# Mutating a minibinder against a DUF3240 domain-containing protein

An isoleucine at the end of a helix stands out on this target, a hydrophobic side chain surrounded largely by threonines and charged residues. The target is a DUF3240 domain-containing protein from Sphingomonadales, possibly just one domain of it.

Target sequence: MADARLTFYCTAADVDLIAEALREITSRPVHVWSEQVFGLDFSDASAQESVTGQLDRRAIELAVTRSTAQTLIDRVAALPRKAPVRWHLTPIEAEGRLS

Starting minibinder, 64 residues: FRVRPVETLEDYREQLAELARESGGDREAAETFFRKIEVDLRRRPGFAEFRAEMSRIFDEIMSQ

A model of the two together, with the target as the first chain:
């Protein structure tokens, strides 16, 4: 029973690396989506992103237990990524599946 | 629980025991940890024998 939601935020260049690495060690579904991040002074922004003021990013998310989350974070930390990755761990009250 | 480098079977035993105690026997977390150690060490000479011993330790600790 998952009690948390773990989300990684990364560049498009890193998303496949991270998602595949997570898939190798967990059976939980890994959800991926694209987002635009508004901000200033992002050191990892491309030239185009610096002009638009919007970062093209990906979120990678799965439901986990807290005890599982640290192993996944450490797995991602060890990967040969191109850019830094922010992550959130968010408690969830409940989970379910409707069939 | 903090994941630390696992180099020996004693490292694995110690960390798995800590994980099991702190998580209240969370089997999913223990299985994920096992698979991470596999991925970390699979290129090591003699890993097949190491993994067999890891599996025995896993069964011992998680059967409590």
């Amino acid at each position: 029973m998952a009690d948390a939601r773990l989300t990684f935020y990364c560049t498009a260049a890193d998303v496949d690396l991270i998602a595949e690495a997570l898939r190798e060690i967990t059976s939980r579904p890994v959800h991926v989506w694209s987002e635009q991040v508004f901000g200033l002074d992002f050191s990892d922004a491309s030239a185009q992103e610096s002009v638009t003021g919007q970062l093209d990013r990906r979120a990678i998310e799965l439901a986990v237990t807290r005890s599982t989350a640290q192993t996944l974070i450490d797995r991602v930390a060890a990967l040969p990524r191109k850019a830094p990755v922010r992550w959130h761990l968010t408690p969830i009250e409940a989970e379910g599946r409707l069939s | 629980f903090r994941v630390r480098p696992v180099e020996t079977l004693e490292d694995y035993r110690e960390q798995l025991a800590e994980l099991a105690r702190e998580s209240g026997g969370d089997r999913e977390a223990a299985e994920t940890f096992f698979r991470k150690i596999e991925v970390d060490l699979r290129r090591r000479p003699g890993f097949a024998e190491f993994r067999a011993e890891m599996s025995r330790i896993f069964d011992e600790i998680m059967s409590q």

The binder's second helix initially lays Thr32, Arg35 and Lys36 against that isoleucine, target Ile25, while its Glu28 and Arg42 pair with target Arg28 and Glu24. All structures and binding changes here are computed predictions, with nothing measured. Mutations are always in the binder, and each variant is built on and compared with the baseline, the best design so far.

## E28Q and R35Q

E28Q with R35Q scores far below the starting design, and no reliable pose emerges. Glutamine removes the charge that pairs with target Arg28 and replaces the arginine that hydrogen-bonds to the backbone of target Ile25. Either loss could matter.

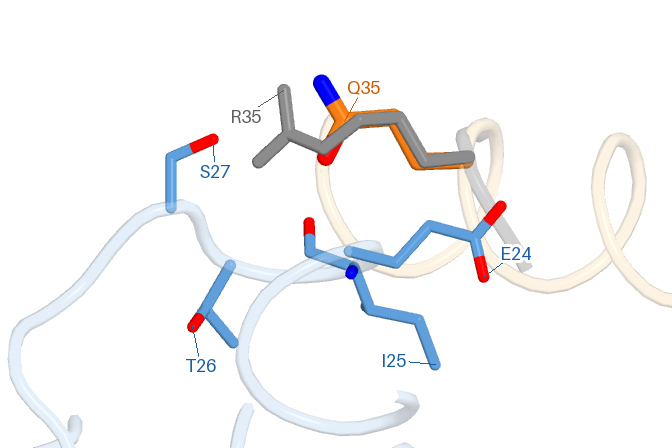
R35Q beside target Glu24 and Ile25, with the old side chain gray, the new one orange and target residues blue. The close-ups each come from a single predicted structure, whose polar contacts are dashed; the text follows the consensus of the predictions, so the two can differ.

## R2H and T32V

R2H plus T32V is predicted to strengthen binding, and both carry forward. Valine swaps threonine's hydroxyl for a methyl, keeps the packing against target Ile25, Thr68 and Thr71, and adds Thr26. Binder position 2 makes no consistent contact before or after, so a better nonpolar fit at 32 is the likelier cause.

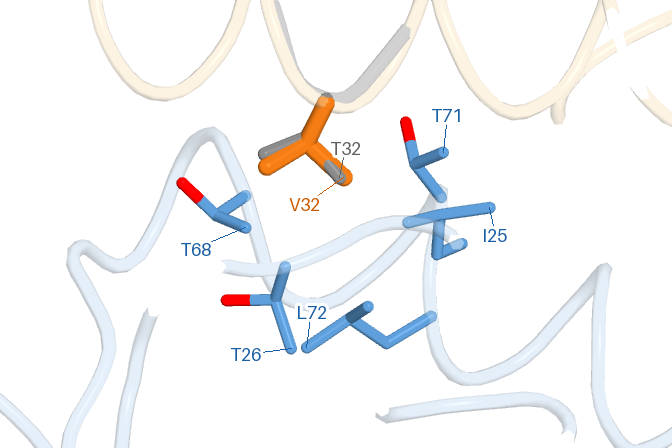
T32V among target Ile25, Thr26, Thr68 and Thr71.

## L9I, R35K and G46D

With L9I, R35K and G46D, predicted binding is essentially unchanged, so the baseline stays. Lysine still rests against target Ile25 but loses arginine's hydrogen bond, suggesting that bond is dispensable. The other mutated positions lie off the interface, and new packing elsewhere, against target Thr71 and Leu72, brings no net benefit.

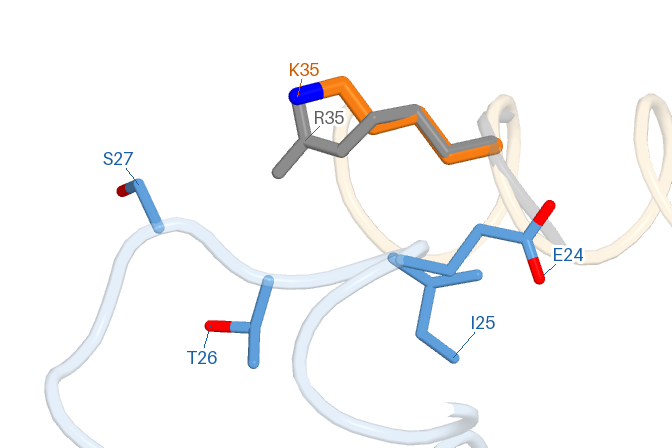
R35K near target Glu24, Ile25 and Thr26.

## F1S, E28K and A29V

Together, F1S, E28K and A29V are predicted to impair binding severely, leaving the pose uncertain. Lysine probably repels target Arg28, and valine may crowd the spot where alanine meets target Ser67 and Thr68.

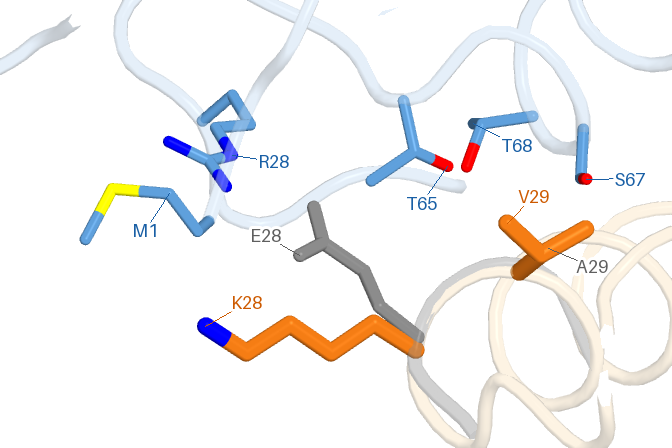
A29V and E28K laid onto the earlier pose, near target Arg28, Ser67 and Thr68.

## L19M and R42E

The L19M, R42E variant scores below the baseline. Methionine, like leucine, only grazes the target from the first helix. The charge reversal at binder position 42 removes the salt bridge to target Glu24, the more plausible cost.

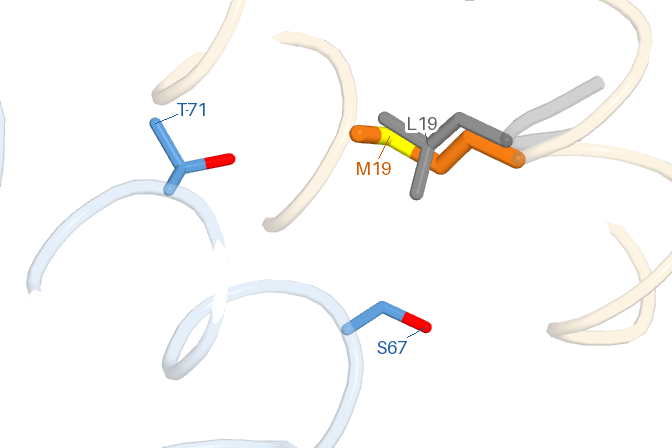
L19M near target Ser67 and Thr71.

## L19Y, R35K and R42K

After L19Y, R35K and R42K, predicted binding is greatly reduced and the binder cannot be placed reliably. Since R35K is tolerated earlier, suspicion falls on tyrosine's bulk near target Ser67 or lysine's shorter reach toward target Glu24.

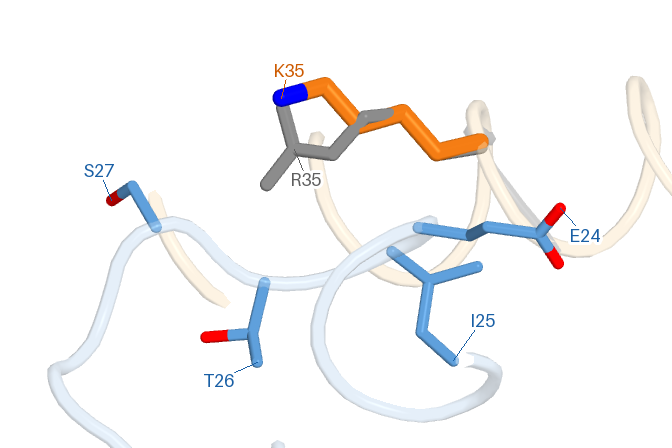
R35K alongside target Glu24 through Ser27.

## V3N, V32F and R35T

Combining V3N, V32F and R35T is predicted to weaken binding sharply, with no dependable pose. Phenylalanine may not fit valine's place between target Ile25 and Thr68. The other mutations could disturb packing on target Gln70, Asp74 and Ile25.

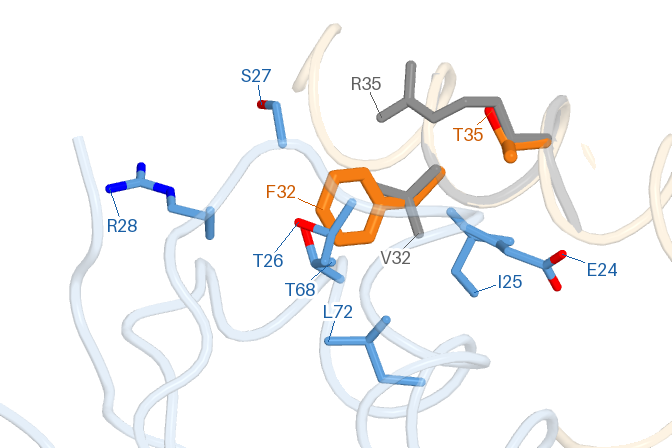
V32F and R35T laid onto the earlier pose, near target Ile25, Thr26 and Thr68.

## S23T and E28L

S23T with E28L scores far below the baseline and gives no trustworthy complex. Binder Ser23 only brushes target Ser67, so the likelier problem is that leucine cannot form a salt bridge with target Arg28.

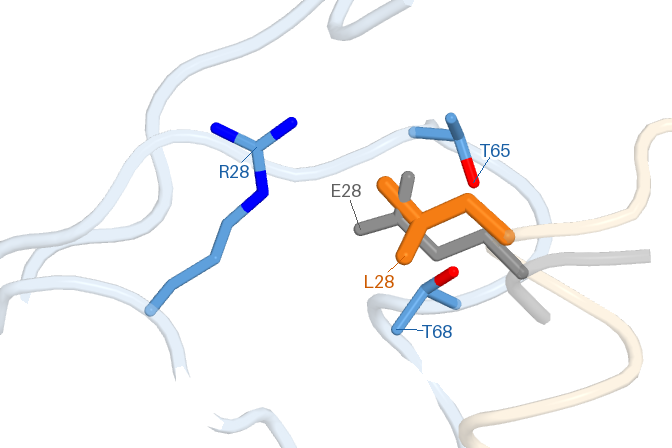
E28L beside target Arg28, Thr65 and Thr68.

## F1G, L19P and V32D

F1G, L19P and V32D are predicted to impair binding heavily, and the pose is unresolved. Aspartate would press a charge against target Ile25, while proline may break the binder's first helix.

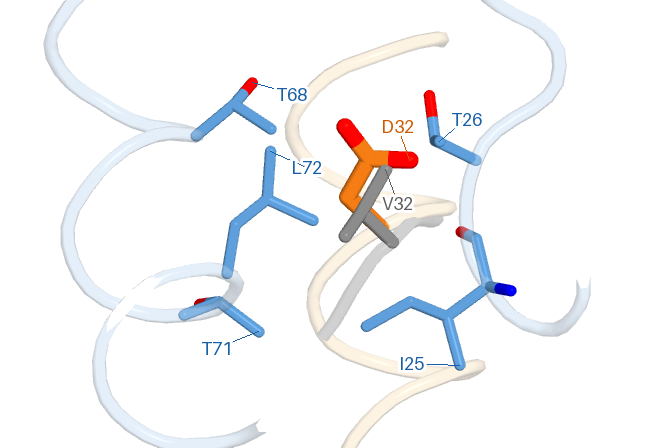
V32D laid onto the earlier pose, among target Ile25, Thr68 and Leu72.

## A17R, R35K and K36I

With A17R, R35K and K36I, predicted binding is greatly improved, and this variant becomes the baseline. Binder Lys36 lies against target Ile25, Thr71, Asp74 and Arg75, whereas isoleucine touches only Ile25. A nonpolar side chain may suit that spot and relieve repulsion from Arg75. Binder Arg17 has no lasting contact and Lys35 keeps only its packing on Ile25, making K36I the leading candidate, though it is not isolated.

Contacts also shift elsewhere. The backbone of binder Phe1 now hydrogen-bonds to target Ser67 and Thr71, and binder His2 meets target Gln70, while binder Val3, Ala29 and Val32 shed some packing.

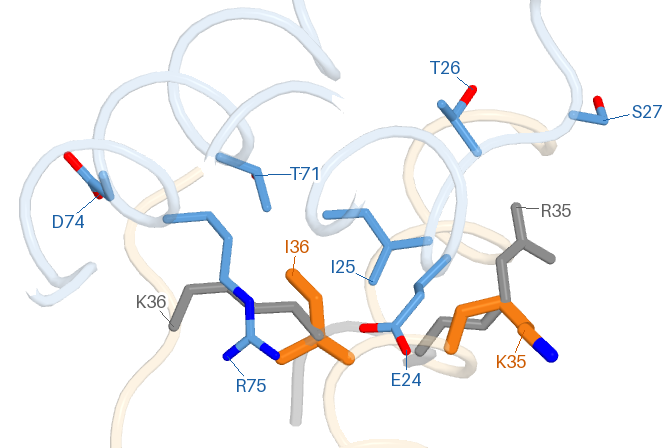
K36I and R35K near target Ile25, Thr71, Asp74 and Arg75.

## A29L, K35Q and I36D

The A29L, K35Q, I36D variant scores far below the new baseline, without a credible pose. Aspartate is probably a poor partner for target Ile25, and leucine may overfill alanine's space beside target Ser67.

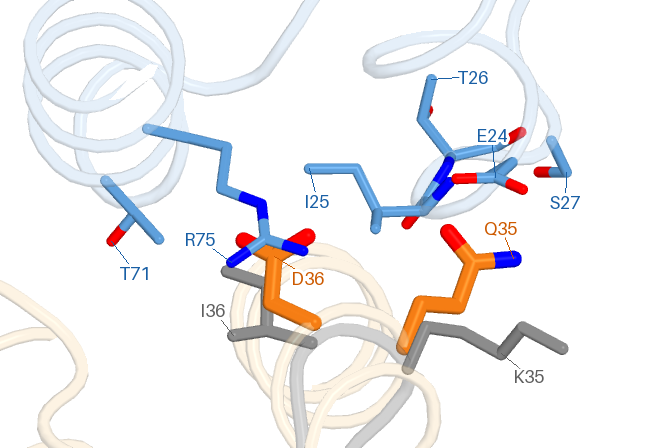
I36D and K35Q laid onto the earlier pose, near target Ile25 and Arg75.

## F1Y and E28K

F1Y plus E28K is predicted to weaken binding greatly. In the baseline, binder Glu28 pairs with target Arg28 and hydrogen-bonds to the backbone and side chain of target Thr65. Lysine loses all this and merely skims target Thr68, which probably explains much of the drop. Binder Tyr1 also lacks the backbone bond to target Ser67.

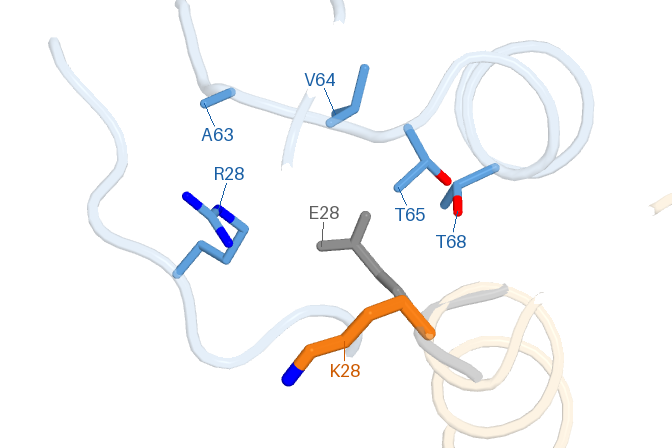
E28K near target Arg28, Thr65 and Thr68.

## V3L, E28Y and D40W

With V3L, E28Y and D40W, predicted binding is sharply reduced. Tyrosine finds the backbone of target Thr26, and leucine lies against target Asp74 and Arg75. However, the salt bridges from binder Glu28 to target Arg28 and binder Asp40 to target Arg75 disappear, as do binder Phe1's hydrogen bonds. The new contacts apparently cannot compensate.

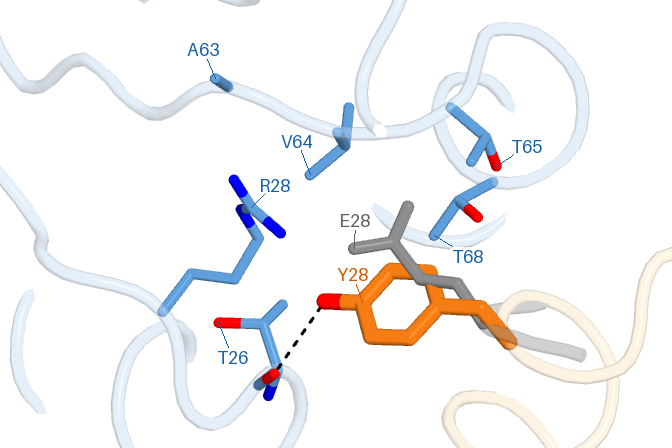
E28Y near target Thr26, Arg28 and Thr68.

## F1A, A29T and I36L

F1A, A29T and I36L together score far below the baseline. Threonine may crowd target Ser67 and Thr68, or leucine may fit target Ile25 less well, but with no reliable pose the contacts cannot settle it.

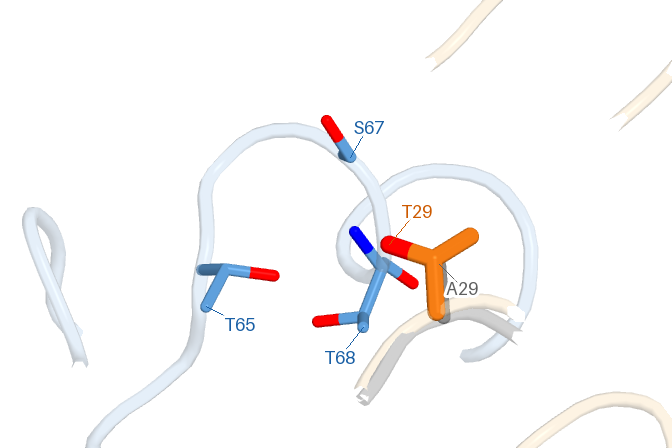
A29T beside target Thr65, Ser67 and Thr68.

## V3N and R42L

V3N with R42L is predicted to impair binding severely. Leucine gives up the salt bridge to target Glu24. Asparagine is, like valine, marginal at the interface, yet neighbouring Phe1 loses its hydrogen bonds and His2 its packing on target Gln70. Both regions may contribute.

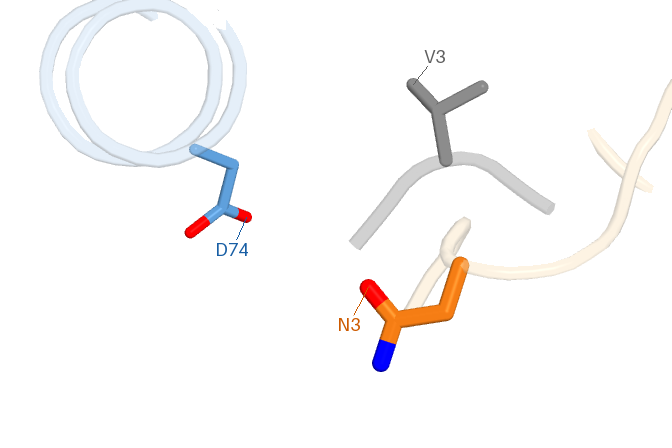
V3N near target Asp74, with the old binder laid onto the new pose.

## V3I, E28H and V32M

After V3I, E28H and V32M, predicted binding is much reduced and the placement is uncertain. Histidine lacks the negative charge that suits target Arg28, and methionine may be too long for the space beside target Ile25.

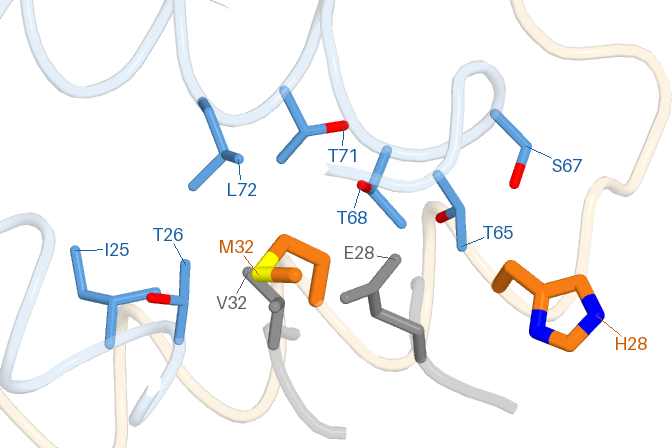
V32M and E28H near target Ile25, Thr65 and Thr68.

## H2F, S23P and E28A

The H2F, S23P, E28A variant scores far below the baseline, with no convincing pose. Each mutation offers a possible reason: phenylalanine cannot make histidine's hydrogen bond to target Asp74, proline may distort the first helix, and alanine has no carboxylate for target Arg28 and Thr65.

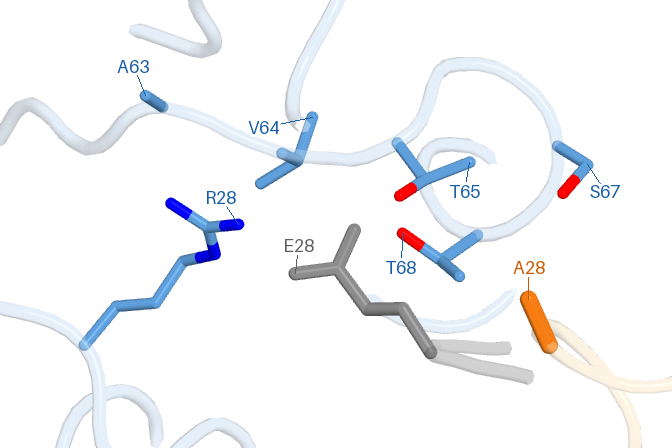
E28A beside target Arg28, Thr65 and Thr68.

## E28I and I36K

E28I plus I36K is predicted to weaken binding greatly, leaving no dependable pose. Earlier designs dock with lysine at 36, so losing the glutamate opposite target Arg28 is the stronger suspect, although the reversion may cost something too.

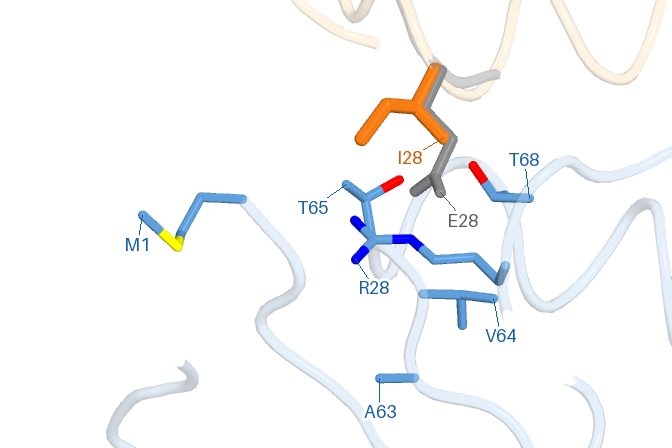
E28I laid onto the earlier pose, near target Arg28, Thr65 and Thr68.

## What this target wants from a binder

The best design carries R2H, A17R, T32V, R35K and K36I. It scores far above the start and has a confidently predicted interface.

Final sequence: FHVRPVETLEDYREQLRELARESGGDREAAEVFFKIIEVDLRRRPGFAEFRAEMSRIFDEIMSQ

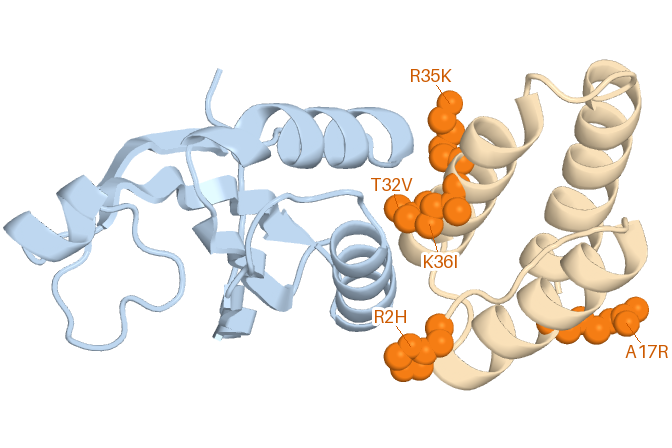
The final complex, with the target pale blue, the binder pale orange and side chains that differ from the start as orange spheres.

The predictions favor compact, branched nonpolar side chains against target Ile25, namely binder Val32 and Ile36, with lysine or arginine at 35 and a small alanine at 29. Around that patch they favor complementary charges: binder Glu28 for target Arg28 and nearby Thr65, binder Asp40 for target Arg75, and binder Arg42 for target Glu24. They also favor keeping the binder's N-terminus hydrogen-bonded along the target helix from Ser67 to Asp74.

Above all, they argue against replacing binder Glu28, since every variant without it scores far below its baseline, although each carries other mutations too. Bulk at binder positions 29 or 32, acids against target Ile25 and prolines in the first helix also look unfavorable, with the same caveat.